Antibody mutations against a bacterial PqqD family protein

A tyrosine flanked by two other aromatic residues sat on a strand in the binding site of this bacterial PqqD family protein, next to a nonpolar patch formed by strand, loop and helix. The binder was an antibody Fv. All structures and binding effects below were computed, and none was measured.

Target sequence: MKAQEAVVFTDLDDGSAVLLHLDNKFYYSLNESGSFMWQLIEKNDGAMSKEKLVEALCEQFDVSPDQAQSDVSEFIEDLTREGLISVKSDS

Starting Fv: VH: EVQLVESGGGLVQPGRSLRLSCAASGFTFNFYPMHWARQVPGKGLEWVSGIINTGGLIEYADSVKGRFAMSRDNAKNSLYLEMNSLRTEDTALYYCAKFIIPFGYLSPITIDVWGQGTTVTVSS VL: DIQMTQSPSSLSASVGDRVTITCRASQSIRIYLSWYQQKPGKAPKLLINSASTLQSGVPPWFSGSGSGTDFTLTISSLQPEDFATYYCQQNRPLPYTFGQGTKVEIK

Backbone model:
């Protein structure tokens, strides 16, 4: 999955962040775990997967694998719906 | 405690200029996008402009674009609105505003802290 | 721009009444809607974010509901301090836009 180029990321001082989609002018906020996942997606430029995000979330936060899987799926659904990422149908 | 204190309002004639200031305290100003909004007598609340934390991107309402210039000075914890070519419809109470930290891993952004406002009256 | 239409523009009510204010968006904003309370001479105060999330310190007799285009603010039992003007605001695309307000007055 790949972050859209038109999205500006800004860190906040409490570990949260803001996204601005320049094309549609939507502002979004990310909590600490959302910011963490977004940065991984952005850094890996299309190489990040749901499975890797679940692993990373469990390593960084006190969350069960089942809860992490649910949270990652919801997060990716939300990001895709808002046009903040593109998900390649490759395999 | 977050505080936003606006100043610089007054009575001016159409075509003149004013510069509004907002002094911010109680939070790390240079991390936050900031906004101006106004309350127009008889018409209610209207968003005017917004600026990202770095100052590199500024957006304006169509009604003020080309006449108003928003800026920020992160070293002074200050937000500014330079209002040129003022019109009678710009008469309003002007608010400096800050948004809140979100709850979810992806959430909408909204304005949670408003200053008390500074009054601008544009009248012949 | 997204137009926000509130109904009613004003209402008269007594302490203890259930008050319902509606807000309609000209196109879908999903849940990206906020409700504000404003008392005379004061700045707006955020009550509800994301259509239904009560802000800290907001009394429990306030609630919000809705998604898409139709939203409702409910005051289940009106208190003396709740006589004010209420605004909805969409916060999805810029420019952010507000409803015209609903003034809640004492009967």
């Amino acid at each position: 999955m790949k972050a859209q180029e038109a999205v500006v990321f800004t860190d906040l001082d409490d570990g949260s962040a803001v996204l601005l989609h320049l094309d549609n002018k939507f502002y979004y906020s990310l909590n600490e775990s959302g910011s963490f996942m977004w940065q991984l997606i952005e850094k890996n430029d299309g190489a990040m997967s749901k499975e890797k995000l679940v692993e990373a979330l469990c390593e960084q936060f006190d969350v069960s694998p089942d809860q992490a899987q649910s949270d990652v799926s919801e997060f990716i659904e939300d990001l895709t719906r808002e046009g903040l990422i593109s998900v390649k149908s490759d395999s | 405690e977050v505080q936003l204190v606006e100043s610089g309002g007054g009575l001016v004639q159409p075509g003149r200029s004013l510069r509004l200031s907002c002094a911010a305290s109680g939070f790390t100003f240079n991390f936050y996008p900031m906004h101006w909004a106004r309350q127009v007598p008889g018409k209610g609340l209207e968003w005017v402009s917004g600026i990202i934390n770095t100052g590199g991107l500024i957006e304006y309402a169509d009604s003020v674009k080309g006449r108003f210039a928003m800026s920020r000075d992160n070293a002074k914890n200050s937000l500014y609105l330079e209002m040129n070519s003022l019109r009678t419809e710009d008469t309003a109470l002007y608010y400096c505003a800050k948004f809140i930290i979100p709850f979810g891993y992806l959430s909408p952004i909204t304005i949670d802290v408003w200053g008390q406002g500074t009054t601008v009256t544009v009248s012949s | 721009d997204i137009q926000m239409t509130q109904s009613p523009s004003s209402l008269s009510a007594s302490v203890g009444d259930r008050v319902t204010i509606t807000c309609r968006a000209s196109q879908s904003i999903r849940i990206y809607l906020s409700w504000y309370q404003q008392k005379p001479g004061k700045a707006p105060k955020l009550l509800i974010n994301s259509a239904s999330t009560l802000q800290s310190g907001v009394p429990p007799w306030f609630s919000g509901s809705g998604s898409g285009t139709d939203f409702t603010l409910t005051i289940s039992s009106l208190q003396p301090e709740d006589f004010a003007t209420y605004y909805c605001q969409q916060n999805r695309p810029l420019p952010y836009t507000f409803g015209q307000g609903t003034k809640v007055e004492i009967k």

Heavy and light chain residues carry the prefixes H: and L:, numbered sequentially along each chain, and target residues have no prefix. Each round mutated the parent, the best design up to then.

Round 1 made H:p.Ser107Gly in CDR-H3, and predicted affinity rose. Glycine kept both hydrogen bonds to Ser29 and H:Pro108 gained another, although L:Tyr32 stopped packing against Glu82. Removing the side chain probably let the loop settle against the target strand. This design became the parent.

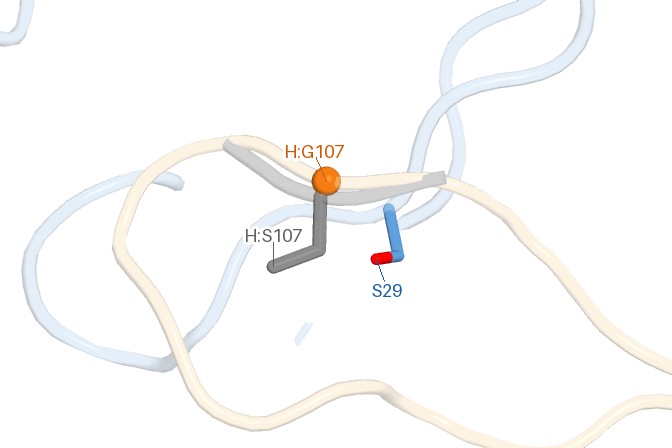
H:p.Ser107Gly beside Ser29, with the old side chain gray, the new one orange and target residues blue. Throughout, dashed lines are the polar contacts of just the one model drawn; only those that persist from model to model count as bonds in the text.

With H:p.Thr54Asn/H:p.Tyr105Pro in round 2, predicted affinity held level, and the parent stayed. Position 54 in CDR-H2 made no lasting contact either way. In CDR-H3, the tyrosine had lain against Ser33, Met37, Asp71 and Phe75 and hydrogen-bonded to Asp71. Proline touched only Asn31 and Phe75, but formed a backbone hydrogen bond with Asn31.

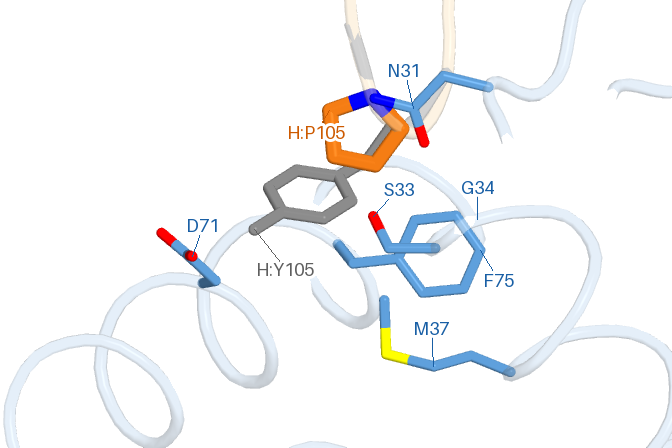
H:p.Tyr105Pro with Asn31, Met37, Asp71 and Phe75.

Round 3 tested H:p.Tyr105Pro alone, leaving predicted affinity about the same. Proline again met Phe75 and bonded to the Asn31 backbone, while L:Tyr32 regained Glu82. These gains may have offset the lost ring contacts. The mutation was not kept.

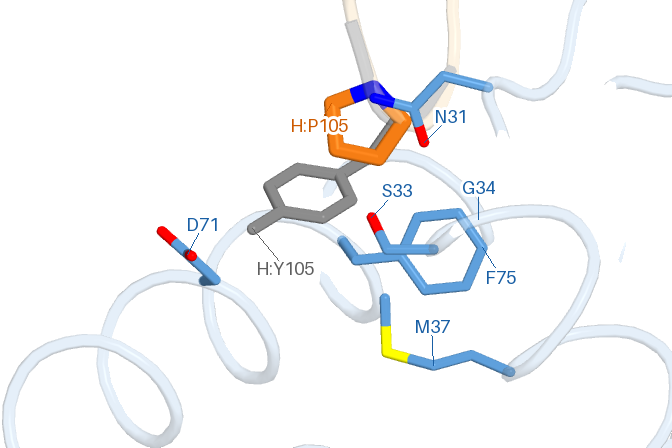
H:p.Tyr105Pro near Asn31, Ser33, Asp71 and Phe75.

Predicted affinity rose with H:p.Phe103Ser/L:p.Tyr96Phe in round 4. In CDR-H3, a phenylalanine without stable contacts gave way to a serine that made a backbone hydrogen bond to Asn31. In CDR-L3, the ring at 96, now without its hydroxyl, went from grazing Tyr27 to packing against it. L:Leu94 also reached Tyr27, and L:Arg92 bonded to its backbone. Neither mutation could be credited alone, and both entered the parent.

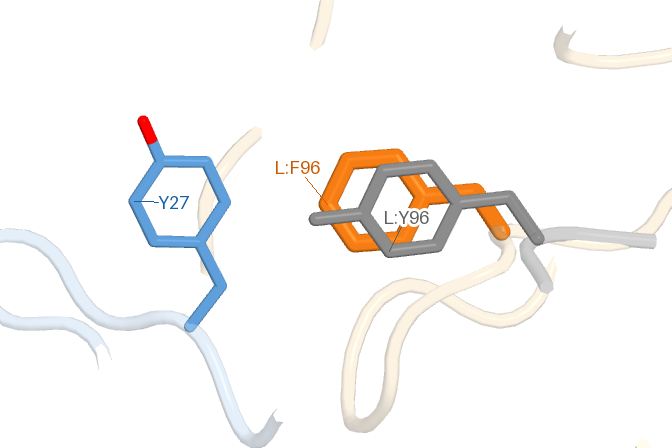
L:p.Tyr96Phe beside Tyr27.

Round 5 combined H:p.Ile52Val/H:p.Tyr105Pro, with no real change in predicted affinity. Position 52 in CDR-H2 only brushed the target with either side chain, and proline again traded most of the tyrosine's helix contacts for Asn31. H:Leu57 picked up Leu20, while CDR-H1 lost contacts with Leu12 and Asp13. The parent was retained.

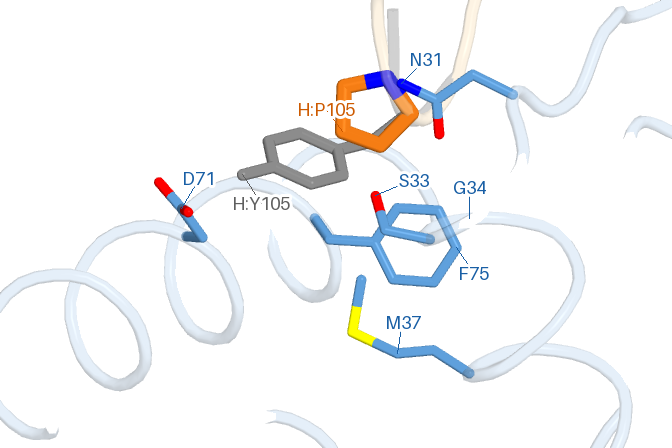
H:p.Tyr105Pro with Asn31, Gly34, Met37, Asp71 and Phe75.

In round 6, H:p.Phe31Met/H:p.Leu106Gly made predicted affinity fall steeply, and the pair was dropped. Methionine in CDR-H1 kept the contacts with Leu12 and Asp13 and added Asp14, though its neighbours lost some of theirs. The CDR-H3 leucine had nestled among Tyr28, Leu30, Phe75, Asp78, Leu79 and Leu84, whereas glycine only skimmed residues 28 to 31. Emptying this largely nonpolar pocket was the likelier cause, but was not tested separately.

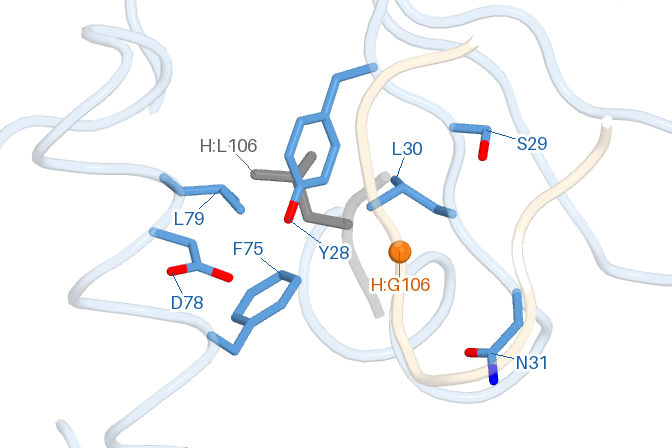
H:p.Leu106Gly with Tyr28, Leu30, Phe75, Asp78 and Leu79.

Round 7 tried H:p.Tyr105Pro/L:p.Arg30Ile, and predicted affinity fell, so neither was kept. The CDR-L1 arginine had formed a salt bridge with Glu82 while resting against the like-charged Arg81. Isoleucine scarcely reached Glu82. Proline behaved as before, and H:Leu106 lost Leu30. Since proline had been neutral earlier, the missing salt bridge was the more plausible cost.

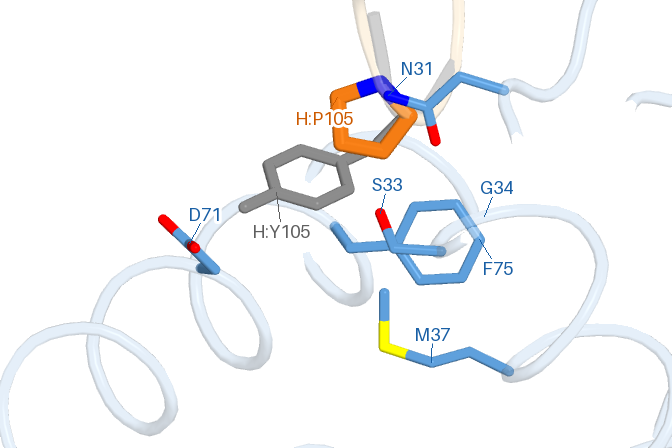
H:p.Tyr105Pro near Asn31, Met37, Asp71 and Phe75.

L:p.Asn91Trp, in round 8, brought a large fall in predicted affinity and was discarded. The CDR-L3 asparagine had only grazed Tyr27. The tryptophan design could not be placed reliably on the target, so crowding by the bulky ring remained a guess.

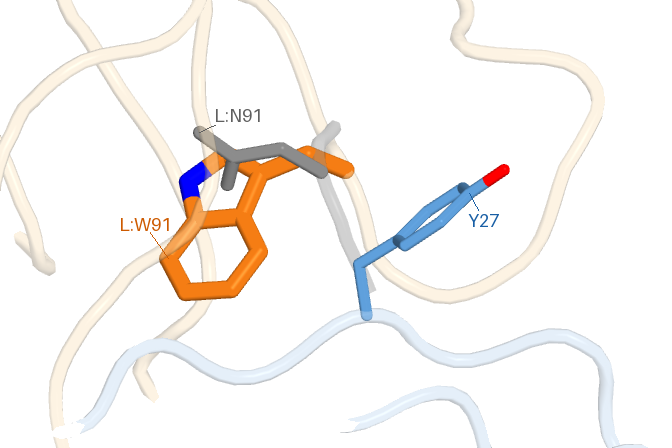
L:p.Asn91Trp near Tyr27.

Round 9 introduced L:p.Tyr32Lys in CDR-L1, and predicted affinity fell sharply. Tyrosine had packed against Tyr28 and Glu82. Lysine kept only Tyr28, forming no salt bridge despite its complementary charge, and H:Thr28 lost its hydrogen bond to Asp13. A flexible chain seemed a poor substitute for a flat ring, and the parent stayed.

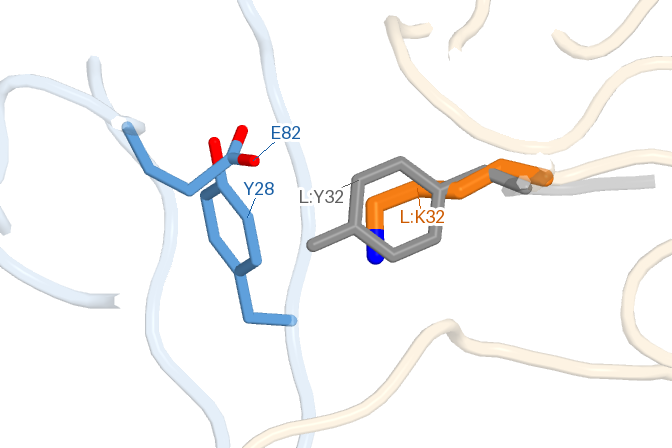
L:p.Tyr32Lys with Tyr28 and Glu82.

Predicted affinity fell with L:p.Tyr32Trp in round 10, which was also set aside. Tryptophan touched Tyr28 and Glu82 just as tyrosine had, so the contacts did not explain the loss. The larger ring may have fitted less well.

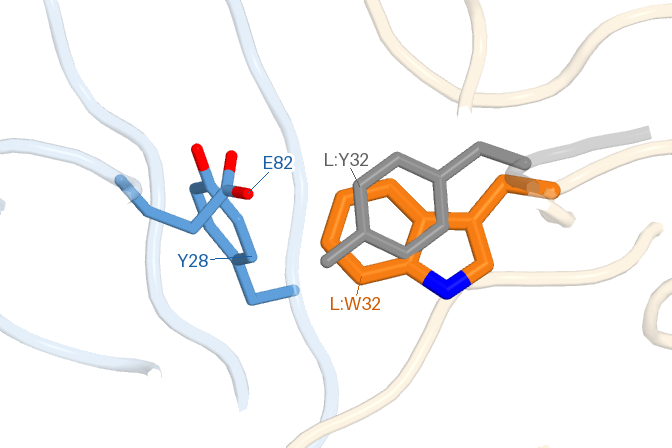
L:p.Tyr32Trp with Tyr28 and Glu82.

Round 11 paired L:p.Arg30Ser/L:p.Tyr32Asp, and predicted affinity fell, leaving the parent in place. Both short side chains lost touch with the target, giving up the Glu82 salt bridge and the packing on Tyr28 and Arg81. L:Arg92 also lost its backbone bond to Tyr27. Aspartate near Glu82 may have added repulsion, though the two effects could not be separated.

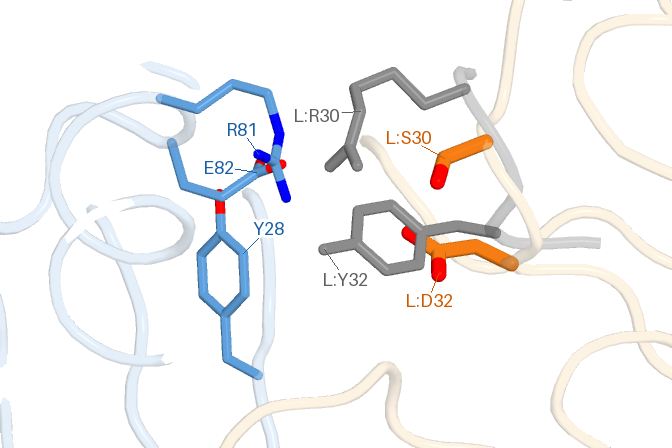
L:p.Arg30Ser/L:p.Tyr32Asp with Tyr28, Arg81 and Glu82.

After H:p.Gly107Gln in round 12, predicted affinity fell a long way, and glycine was kept. Glutamine held only one of the two hydrogen bonds to Ser29. L:Tyr32 gained a bond to Glu82, but the heavy chain lost packing on Thr10 and Asp13. A long side chain here may have shifted the whole heavy chain.

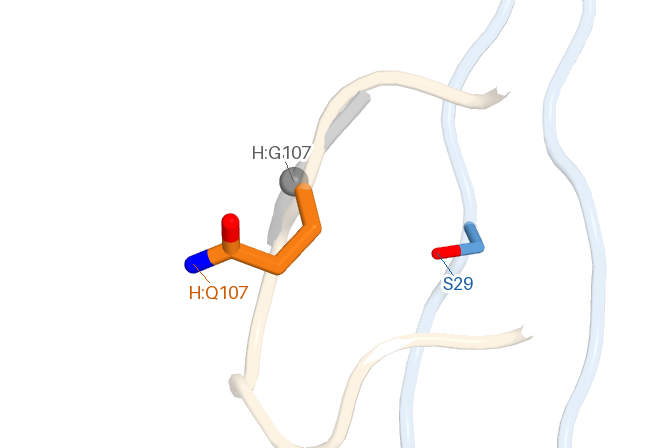
H:p.Gly107Gln beside Ser29.

Round 13 made H:p.Gly107Asp, for a fall in predicted affinity. Again only one bond to Ser29 survived at 107, and H:Pro108 lost its own, although L:Tyr32 bonded to Glu82. This too suggested little room beside the strand, and the mutation was dropped.

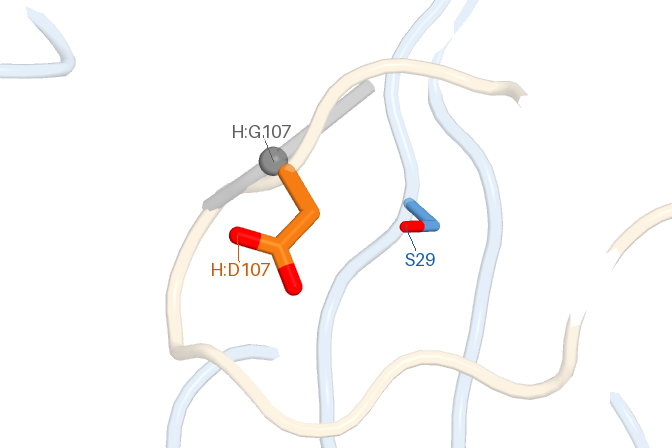
H:p.Gly107Asp beside Ser29.

Predicted affinity fell with H:p.Ser103Asp/H:p.Gly107Ser in round 14, and the parent stood. Aspartate still hydrogen-bonded to Asn31, now through its side chain. Positions 107 and 108 each lost a bond to Ser29, and L:Phe96 came off Tyr27. The result agreed with a preference for glycine, but the aspartate may have contributed.

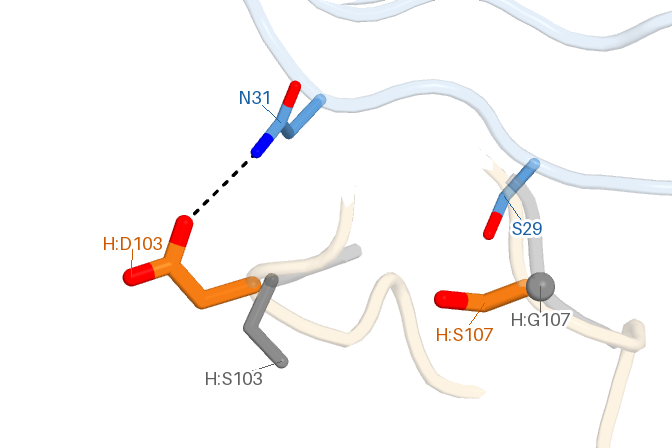
H:p.Ser103Asp/H:p.Gly107Ser with Ser29 and Asn31.

In round 15, L:p.Arg92Trp in CDR-L3 made predicted affinity fall and was not adopted. Tryptophan preserved the Phe26 packing and the Tyr27 backbone bond, and it both touched and hydrogen-bonded to Tyr28. However, the salt bridge to Glu82 disappeared, and CDR-H3 lost some packing on Ser29 and Leu30. The extra aromatic contact apparently could not compensate.

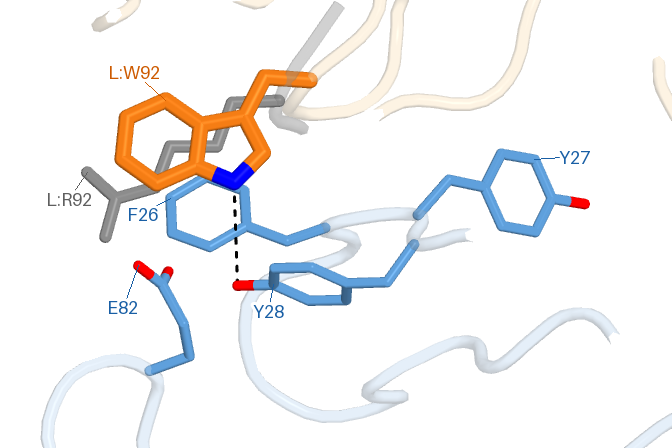
L:p.Arg92Trp with Phe26, Tyr27, Tyr28 and Glu82.

Round 16 made H:p.Phe31Asn, and predicted affinity rose. Phenylalanine had lain against Leu12 and Asp13, whereas asparagine only brushed Thr10, and H:Thr28 and H:Tyr32 lost their hydrogen bonds to Asp13. In exchange, H:Ile52 packed against Leu20 and Tyr27, and H:Ile101 against Asn31. The smaller residue probably let the heavy chain reseat on the target's strands. This design became the parent.

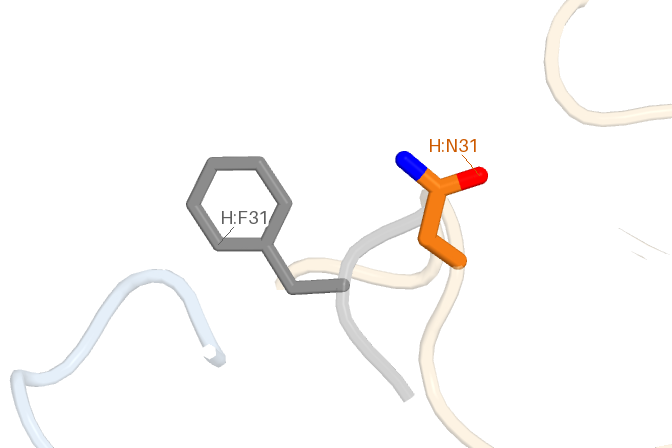
H:p.Phe31Asn with the old binder laid onto the new pose and no target residue close enough to draw.

With H:p.Ile52Val in round 17, predicted affinity fell, and isoleucine stayed. One methyl group shorter, valine lost Leu20 and only grazed Thr10 and Tyr27, while H:Ile101 left Asn31. The same mutation had been part of a neutral pair in round 5, so the extra reach seemed to matter once isoleucine was seated against the target.

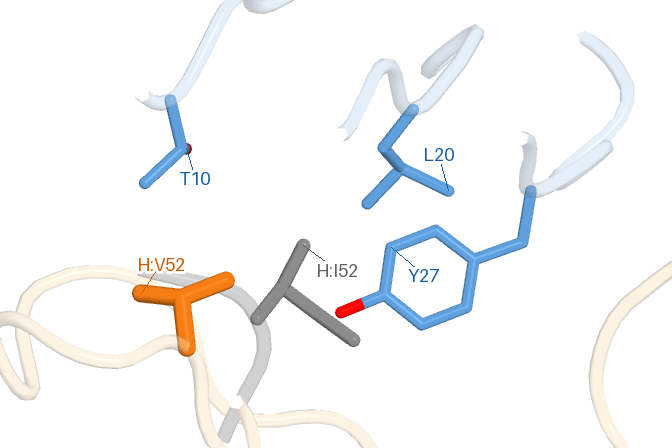
H:p.Ile52Val with Thr10, Leu20 and Tyr27.

The best design came from round 16 and carried H:p.Phe31Asn/H:p.Phe103Ser/H:p.Ser107Gly/L:p.Tyr96Phe. Its predicted affinity was far above that of the starting Fv, and its interface was modelled with confidence.

Final Fv: VH: EVQLVESGGGLVQPGRSLRLSCAASGFTFNNYPMHWARQVPGKGLEWVSGIINTGGLIEYADSVKGRFAMSRDNAKNSLYLEMNSLRTEDTALYYCAKFIIPSGYLGPITIDVWGQGTTVTVSS VL: DIQMTQSPSSLSASVGDRVTITCRASQSIRIYLSWYQQKPGKAPKLLINSASTLQSGVPPWFSGSGSGTDFTLTISSLQPEDFATYYCQQNRPLPFTFGQGTKVEIK

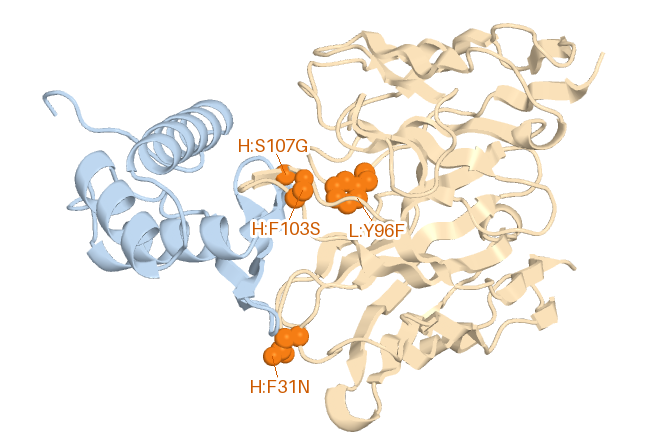
The final complex, with the target pale blue, the binder pale orange and side chains that differ from the start as orange spheres.

Overall, the predictions favored a CDR-H3 that hydrogen-bonded along Ser29 and Asn31, with glycine at H:107 and, on paired evidence, a leucine at H:106 filling the pocket by Leu30, Phe75 and Leu79. H:105 accepted tyrosine or proline. Around Tyr27 they favored nonpolar side chains, namely isoleucine at H:52 and phenylalanine at L:96, the latter tested only together with serine at H:103. Glu82 was best met by arginine at L:92, probably also at L:30, and by tyrosine at L:32. At H:31, a small polar residue did better than phenylalanine. The changes to avoid were any of the tested side chains at H:107, tryptophan at L:91, an emptied leucine pocket, and loss of the charge pairs and ring packing at Glu82.